# Side-chain preferences at a nanobody interface with a uracil-DNA glycosylase-like protein

## The starting interface

The starting design was a 119-residue nanobody modelled against helices and adjoining loops of a bacterial uracil-DNA glycosylase-like domain-containing protein. None of the binders described here was made or assayed; all structures and binding effects were computed.

Target sequence: MLEKLKQDIDTCLICNAFLPYSPKPIYQINSNAKILIIAQAPGQITHEKGIPFDDLSGDTLRYWLGVNKEQFYNPNLFAIVPMGFCFPGKGKTGDLPPRKECAPQWHHKIFEHLKNIQLTILIGNYSQEYYLKNAPYKNLTDRVFHYSLFLPEYFPLVHPSPLNFRWHTKNKWFKEEIVPELQKIVAKILLS

Starting nanobody sequence: EVQLVESGGGLVQPGGSLTLSCAASGFTSPVYLMAWYRQAPGKKRELVAGITIEGVAIYMDSVKGRFTISRDNAKNSVYLQMNSLRAEDTAVYYCATPRVDPSSNSLVWGQGTLVTVSS

In silico complex, binder last:
Amino acid sequence: MLEKLKQDIDTCLICNAFLPYSPKPIYQINSNAKILIIAQAPGQITHEKGIPFDDLSGDTLRYWLGVNKEQFYNPNLFAIVPMGFCFPGKGKTGDLPPRKECAPQWHHKIFEHLKNIQLTILIGNYSQEYYLKNAPYKNLTDRVFHYSLFLPEYFPLVHPSPLNFRWHTKNKWFKEEIVPELQKIVAKILLS
Amino acid sequence: EVQLVESGGGLVQPGGSLTLSCAASGFTSPVYLMAWYRQAPGKKRELVAGITIEGVAIYMDSVKGRFTISRDNAKNSVYLQMNSLRAEDTAVYYCATPRVDPSSNSLVWGQGTLVTVSS
């Protein structure tokens, strides 16, 4: 069942006409995963490498989670499911948004196989607007500041890109207060 | 090849203190997450405390304020300082860490060290 779904995802051509390269879905799933990470979309480097978060953003994310690469890339611990599975191309100021077709096509099918998830981490505004659209807070900063309201099901995070330095300058409470709590929650789940 | 070895268990009076040690060997890299579990007779094994490589600690509610977990990353060792011990703390204490093997989400376990809190 899951292996057939992976084959269907890997051969997806829905966005072919709109992508700069042949579709290359990049994700990590296993039915045993304990933590689900909903990411944005692969960037250029991730597209070329085929490995999600093998970059500076990934180094930062792993620091926030309190885990190393071996744990992060263990599919029995972490599932990594982007809003868009394929690199969408470059815009004027960065990557284009994730293709809107992608999450509605695949996410619900994937989640039917992920029965052991104890926490879903929502990285960035695209995932949060998709999964938390009916929640009380309207913007990413307020959701992240009030993360405890979404527990135990969700943990909203800012994107770990180094380009977010201005957000961190304005929101020092994130690294000082939120990151330690995230590390505690993650550690507890990995030790369960 | 990989081993966790506990030490420091023994008999102690209520209100006393004890320090448990766990040394990890056979690992090729620092162990990122280390934990203490305990199992009393006839009970399930339960998480007592855990600590990340960066020193972020978690505790079960009944031991908060009495137990302190710490680690020495250079030695791949973890310690459990147990203060204000109670009879209910009597158990075999196990050191554990998640396997780094991507085919498994199980834990690597030590052999355990007995702590008896008794008058």

Residues were numbered sequentially along each chain, without an antibody numbering scheme. The binder's L33, A35 and L47 gathered around target L191, whose backbone accepted a hydrogen bond from binder Y37. Among the binding loops, CDR2 lay along the same helix, from target Q183 to K188, while CDR3 reached target K34, E70, N74 and N76. Each candidate was compared with its parent sequence, the best design up to that point.

## CDR2 and CDR3 along the target helices

The first candidate changed V to N at position 56 in CDR2, where valine had rested against target Q183 and K184. Following this change, the binder was predicted to bind more tightly, and N56 was kept. The asparagine touched target P180 and K184 and hydrogen-bonded to Q183. Binder T52 also reached Q183, although binder P98 lost contact with target L191. An amide probably suited this polar stretch of helix because it offered a bond that valine's side chain could not.

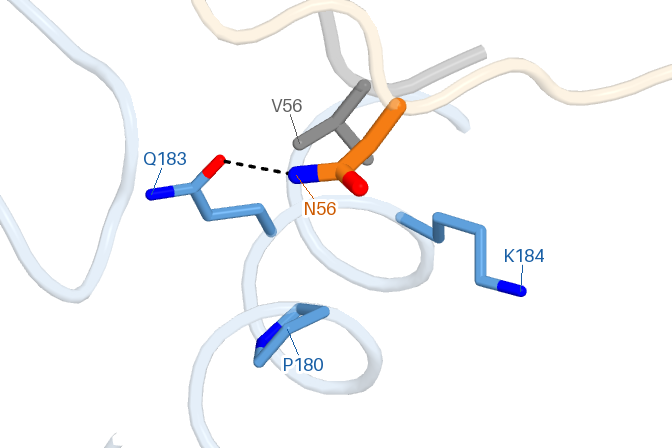
V to N at position 56 beside target P180, Q183 and K184, with the old side chain gray, the new one orange and target residues blue. Throughout, dashed lines are the polar contacts of just the one model drawn; a bond that most other predictions lack is treated as absent in the text.

Next examined was P to I at position 98 in CDR3, where proline had only grazed target Q71. Predicted binding was diminished, and proline stayed. The candidate could not be placed reliably on the target, so no contacts explained the loss in this parent sequence.

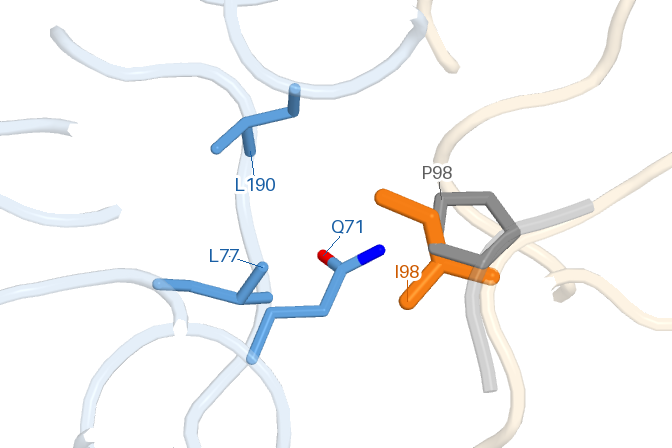
P to I at position 98, with target Q71, L77 and L190.

The change of I to F at position 53 concerned a CDR2 residue without persistent target contacts. The predicted outlook for binding was positive, and F53 was carried forward. Phenylalanine made no lasting contact either, although binder P98 regained target L191. Any benefit was presumably indirect, perhaps through the shape of the loop.

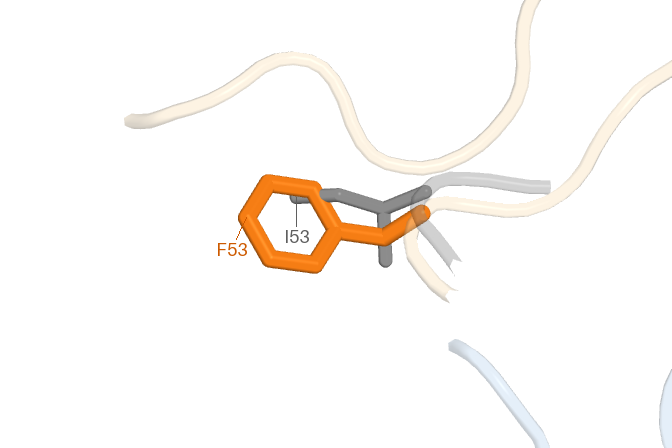
I to F at position 53, with no target residue near enough to draw.

Changing G to T at position 50 added a side chain where CDR2 had lightly brushed target L191. This left a far weaker predicted binder, and glycine was retained. No dependable binding arrangement emerged; a branched side chain may have crowded the space that the target leucine needed.

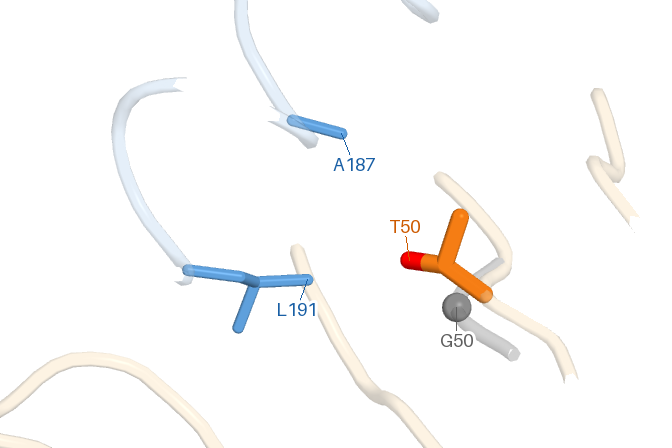
G to T at position 50, with target A187 and L191.

## CDR3 and the surroundings of target L191

One candidate combined V to T at position 100 with P to R at position 102. The valine had touched target E70, while the proline had touched target N74 and made a backbone hydrogen bond to N76. Introducing the pair raised predicted binding, and both entered the parent sequence.

Those contacts persisted, and R102 also lay against target Y73 and P75, hydrogen-bonding to the Y73 backbone. Binder R99 gained a backbone bond to target N74, and binder N105 engaged target K34 and the N32 backbone. Arginine's reach and threonine's polarity beside a glutamate were both plausible advantages, but their contributions could not be separated.

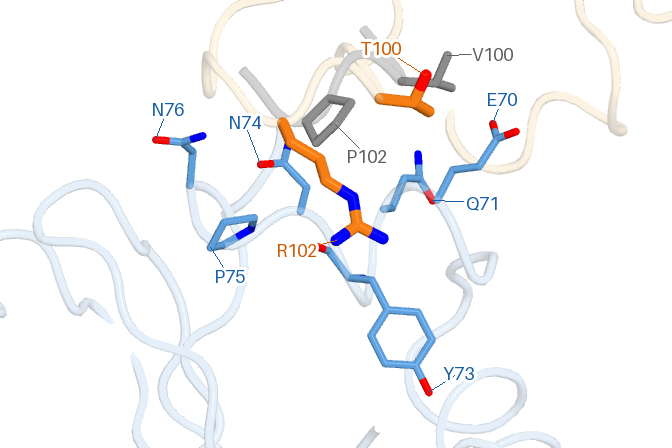
V to T at position 100 and P to R at position 102, with target E70, Q71 and Y73 through N76.

The change of L to H at position 107 replaced a CDR3 leucine lying against target L191. Once it was made, the binder was expected to grip more loosely than the parent sequence, which stood. Histidine only skimmed target L190 and L191, and binder N105 lost target N32 and K34. The polar ring was probably a poorer partner for these leucines.

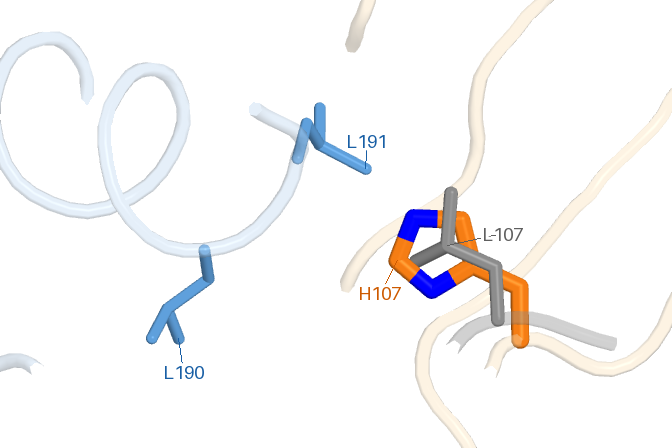
L to H at position 107, with target L190 and L191.

In CDR1, A to V at position 35 enlarged another residue in contact with target L191. Following this change, the binder was predicted to bind far less tightly, and alanine stayed. The modelled complex was too uncertain to assign contacts, but alanine may already have filled the available room.

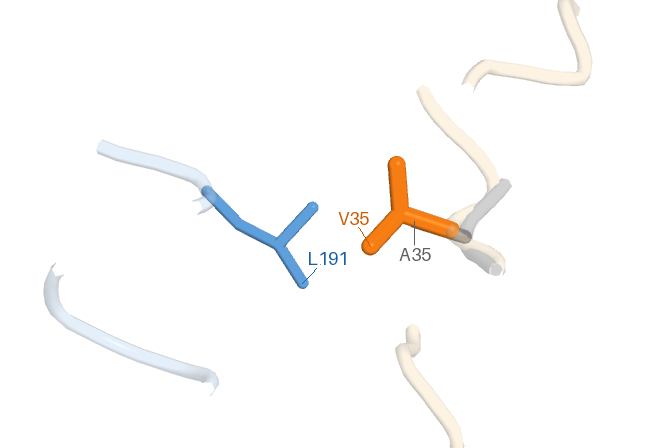
A to V at position 35 beside target L191, with the variant laid onto the earlier design's pose.

P to G at position 98 was then examined together with R to L at position 102. The proline had made glancing contacts with target Q71, L77, L190 and L191, and the arginine had engaged target Y73 through N76. Computed binding was greatly diminished, and neither change was kept.

G98 merely brushed target Q71, and L102 retained only target N74. Binder S29 and T100 lost target E70. Binder R99 gave up its bond to target N74, met L77 and approached the like-charged K34. Added flexibility, lost hydrogen bonds and charge repulsion could each have contributed.

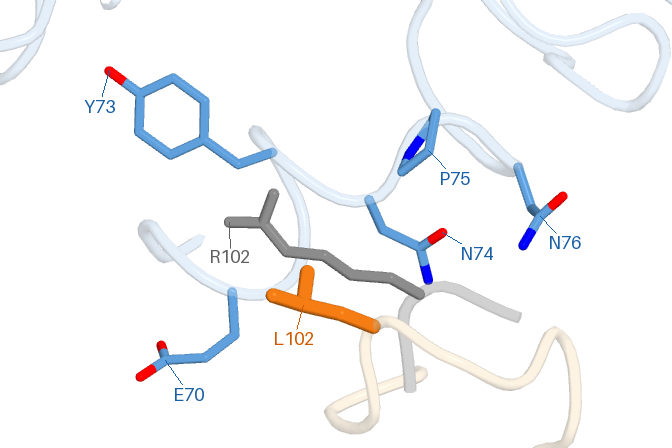
R to L at position 102, with target E70 and Y73 through N76.

## Contacts from target Y63 to E70 and around Q183

E to N at position 54 was paired with N to V at position 56. The glutamate had touched target Y63 and Q183; the asparagine had touched target P180 and K184 and bonded to Q183. The predicted outlook was negative, and the parent sequence was retained. N54 kept only target Y63, while V56 met Q183 and K184 without a hydrogen bond. Binder T52 lost target Q183, and binder P30 lost its backbone bond to target N68. This agreed with the earlier preference for N56, although position 54 may also have mattered.

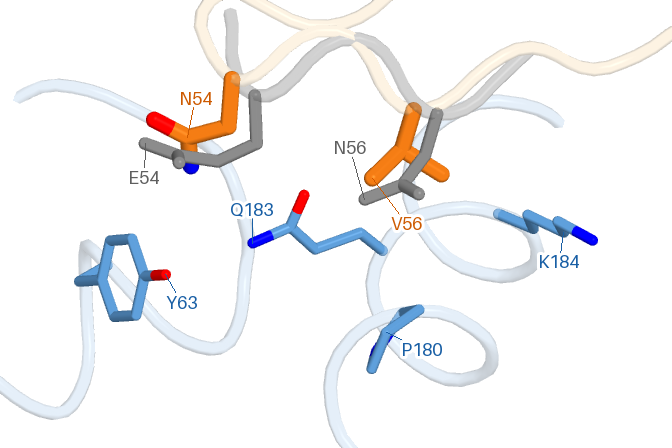
E to N at position 54 and N to V at position 56, with target Y63, P180, Q183 and K184.

Changing T to N at position 100 altered the CDR3 residue resting on target E70. It left an about equally good predicted binder and was not adopted. Asparagine scarcely reached E70, binder P30 and R99 lost their backbone bonds to the target, and binder R102 lost target P75. These contacts therefore appeared to carry little weight.

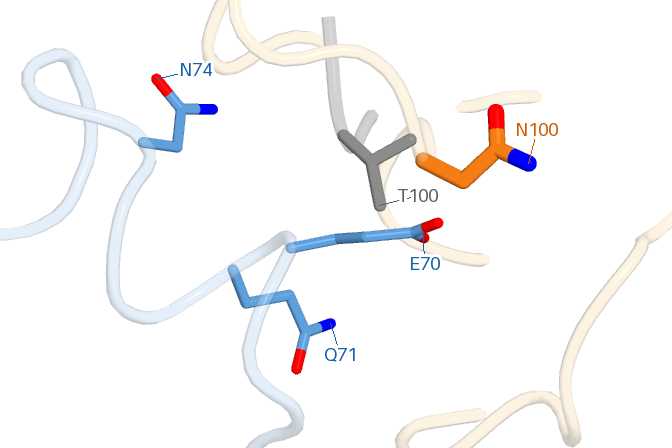
T to N at position 100, with target E70, Q71 and N74.

The change of Y to Q at position 32 removed a CDR1 ring lying against target V67 and N68. Introducing it left predicted binding essentially intact, and tyrosine remained. Glutamine kept both contacts, suggesting that an aromatic ring was unnecessary. Binder N105 gained a bond to the target N76 backbone, while binder R99 lost its bond to target N74.

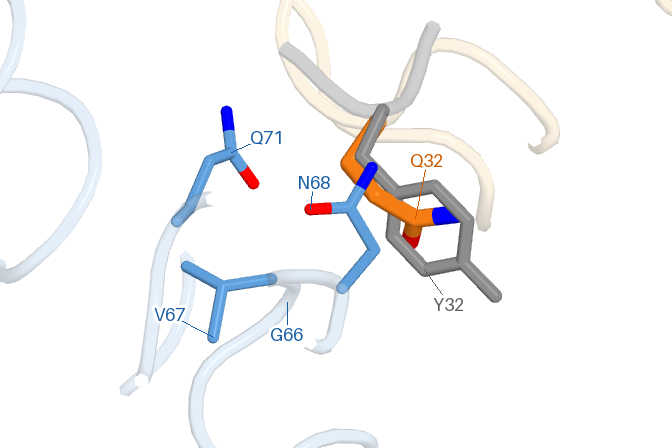
Y to Q at position 32, with target G66, V67, N68 and Q71.

## CDR3 between the target's loops and terminal helix

L to V at position 107 shortened the side chain that met target L191. Once this was done, the binder was expected to grip far more loosely, and leucine was kept. Valine had no consistent contact with the target. Together with the histidine result, this suggested that the position needed both reach and a nonpolar surface.

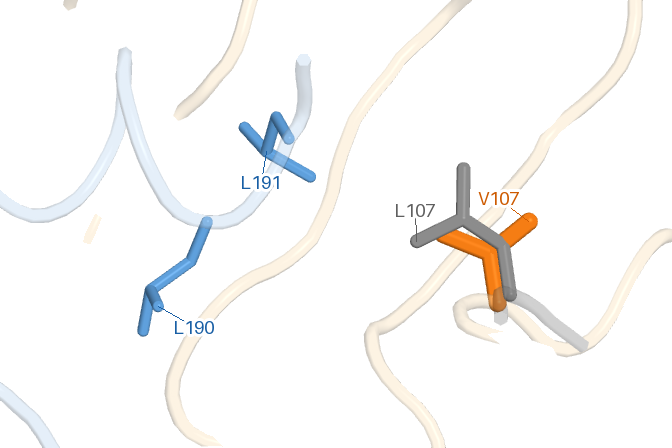
L to V at position 107, with target L190 and L191.

D to S at position 101 replaced an aspartate with no stable target contact in the parent sequence. Following this change, the binder was predicted to bind much less tightly, and aspartate stayed. S101 made a backbone bond to target N74, but binder R102 lost its hold on target Y73, and binder N105 its bond to target N32. Aspartate may have helped to position its neighbours.

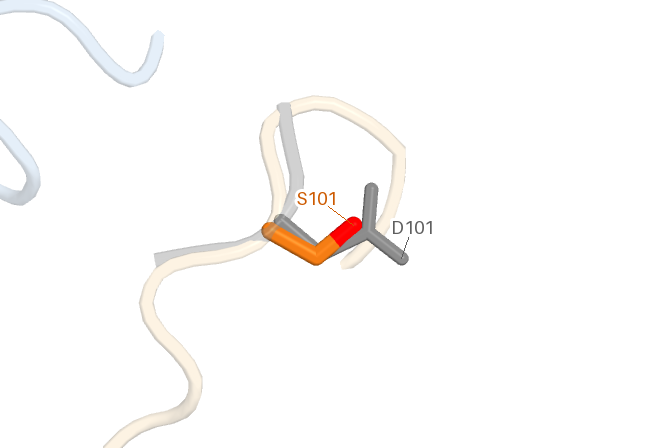
D to S at position 101, with no target residue near enough to draw.

N to M at position 105 was examined next. The asparagine had bonded to the target N32 backbone and touched target K34 and N76. Predicted binding was sharply diminished, and the change was discarded. Methionine found no lasting partner. Binder S103 gained a backbone bond to target N76, but binder R102 lost its packing with target Y73, and binder S104 its bond to target N74. The site probably favored an amide able to pair with exposed backbone.

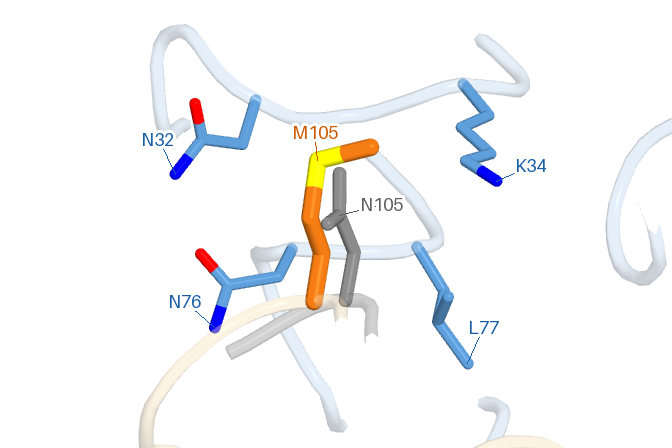
N to M at position 105, with target N32, K34, N76 and L77.

P to I at position 98 recurred in a parent sequence now carrying F53, T100 and R102, where proline lightly touched target Q71, L77, L190 and L191. The predicted outlook was positive, and I98 was adopted. Isoleucine settled against target Q71 and L190, and binder N105 bonded to the target N76 backbone. Binder S29 and T100 lost target E70, and binder R99 lost its bond to target N74. The larger nonpolar side chain apparently filled a gap. Since the same change had earlier lowered predicted binding, its value evidently depended on one or more intervening changes.

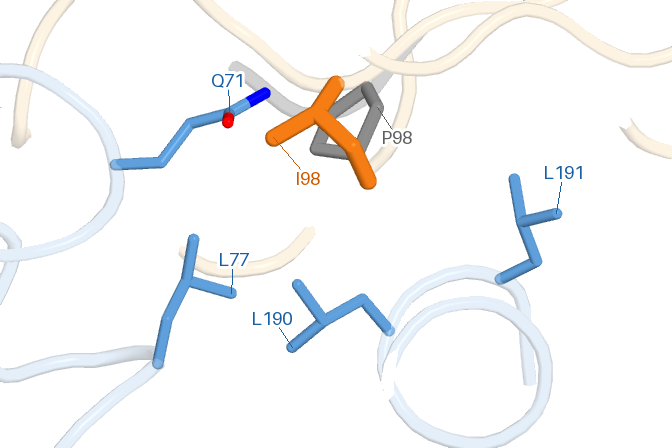
P to I at position 98, with target Q71, L77, L190 and L191.

D to P at position 101 replaced an aspartate that now just brushed target N74. It left a far weaker predicted binder and was not kept. Proline lay against target E70 and N74, but binder R102 lost its packing with target Y73 and N74 and its backbone bond to N76. As with serine, a local gain accompanied losses next door, suggesting that aspartate supported the loop's shape.

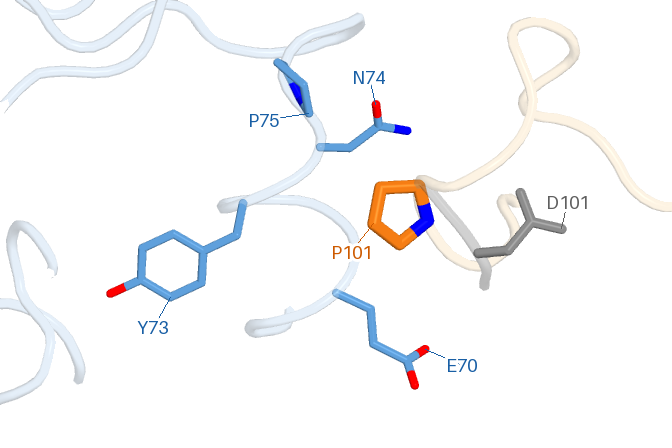
D to P at position 101, with target E70, Y73, N74 and P75.

## The interface as a whole

The best design carried I to F at position 53, V to N at position 56, P to I at position 98, V to T at position 100 and P to R at position 102. It was predicted to bind far better than the starting design, through a confidently modelled interface.

Final nanobody sequence: EVQLVESGGGLVQPGGSLTLSCAASGFTSPVYLMAWYRQAPGKKRELVAGITFEGNAIYMDSVKGRFTISRDNAKNSVYLQMNSLRAEDTAVYYCATIRTDRSSNSLVWGQGTLVTVSS

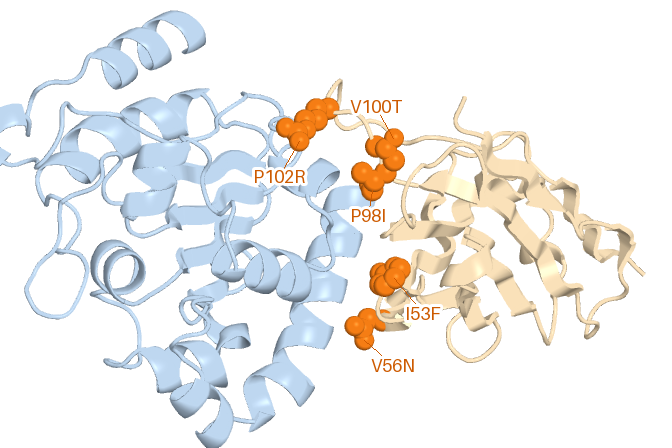
The final complex, with the target pale blue, the binder pale orange and side chains that differ from the start as orange spheres.

Around target L190 and L191, the predictions favored a closely fitted nonpolar surface: small binder residues at 35 and 50, leucine at 107 and, once F53, T100 and R102 were present, isoleucine at 98. Binder L33, Y37, L47 and I58 also lined this helix but were never varied. Near target Q183, they favored hydrogen bonding by binder N56, with F53 apparently helping indirectly.

Against the target's loops, the predictions favored side chains able to bond to backbone, namely binder N105 and R102, although the latter was only ever changed alongside another residue. Binder positions 32 and 100 tolerated the amides tried. The predictions argued against adding bulk at 35 or 50, shortening 107 or making it polar, placing methionine at 105, or replacing D101, even when its replacement gained target contacts of its own.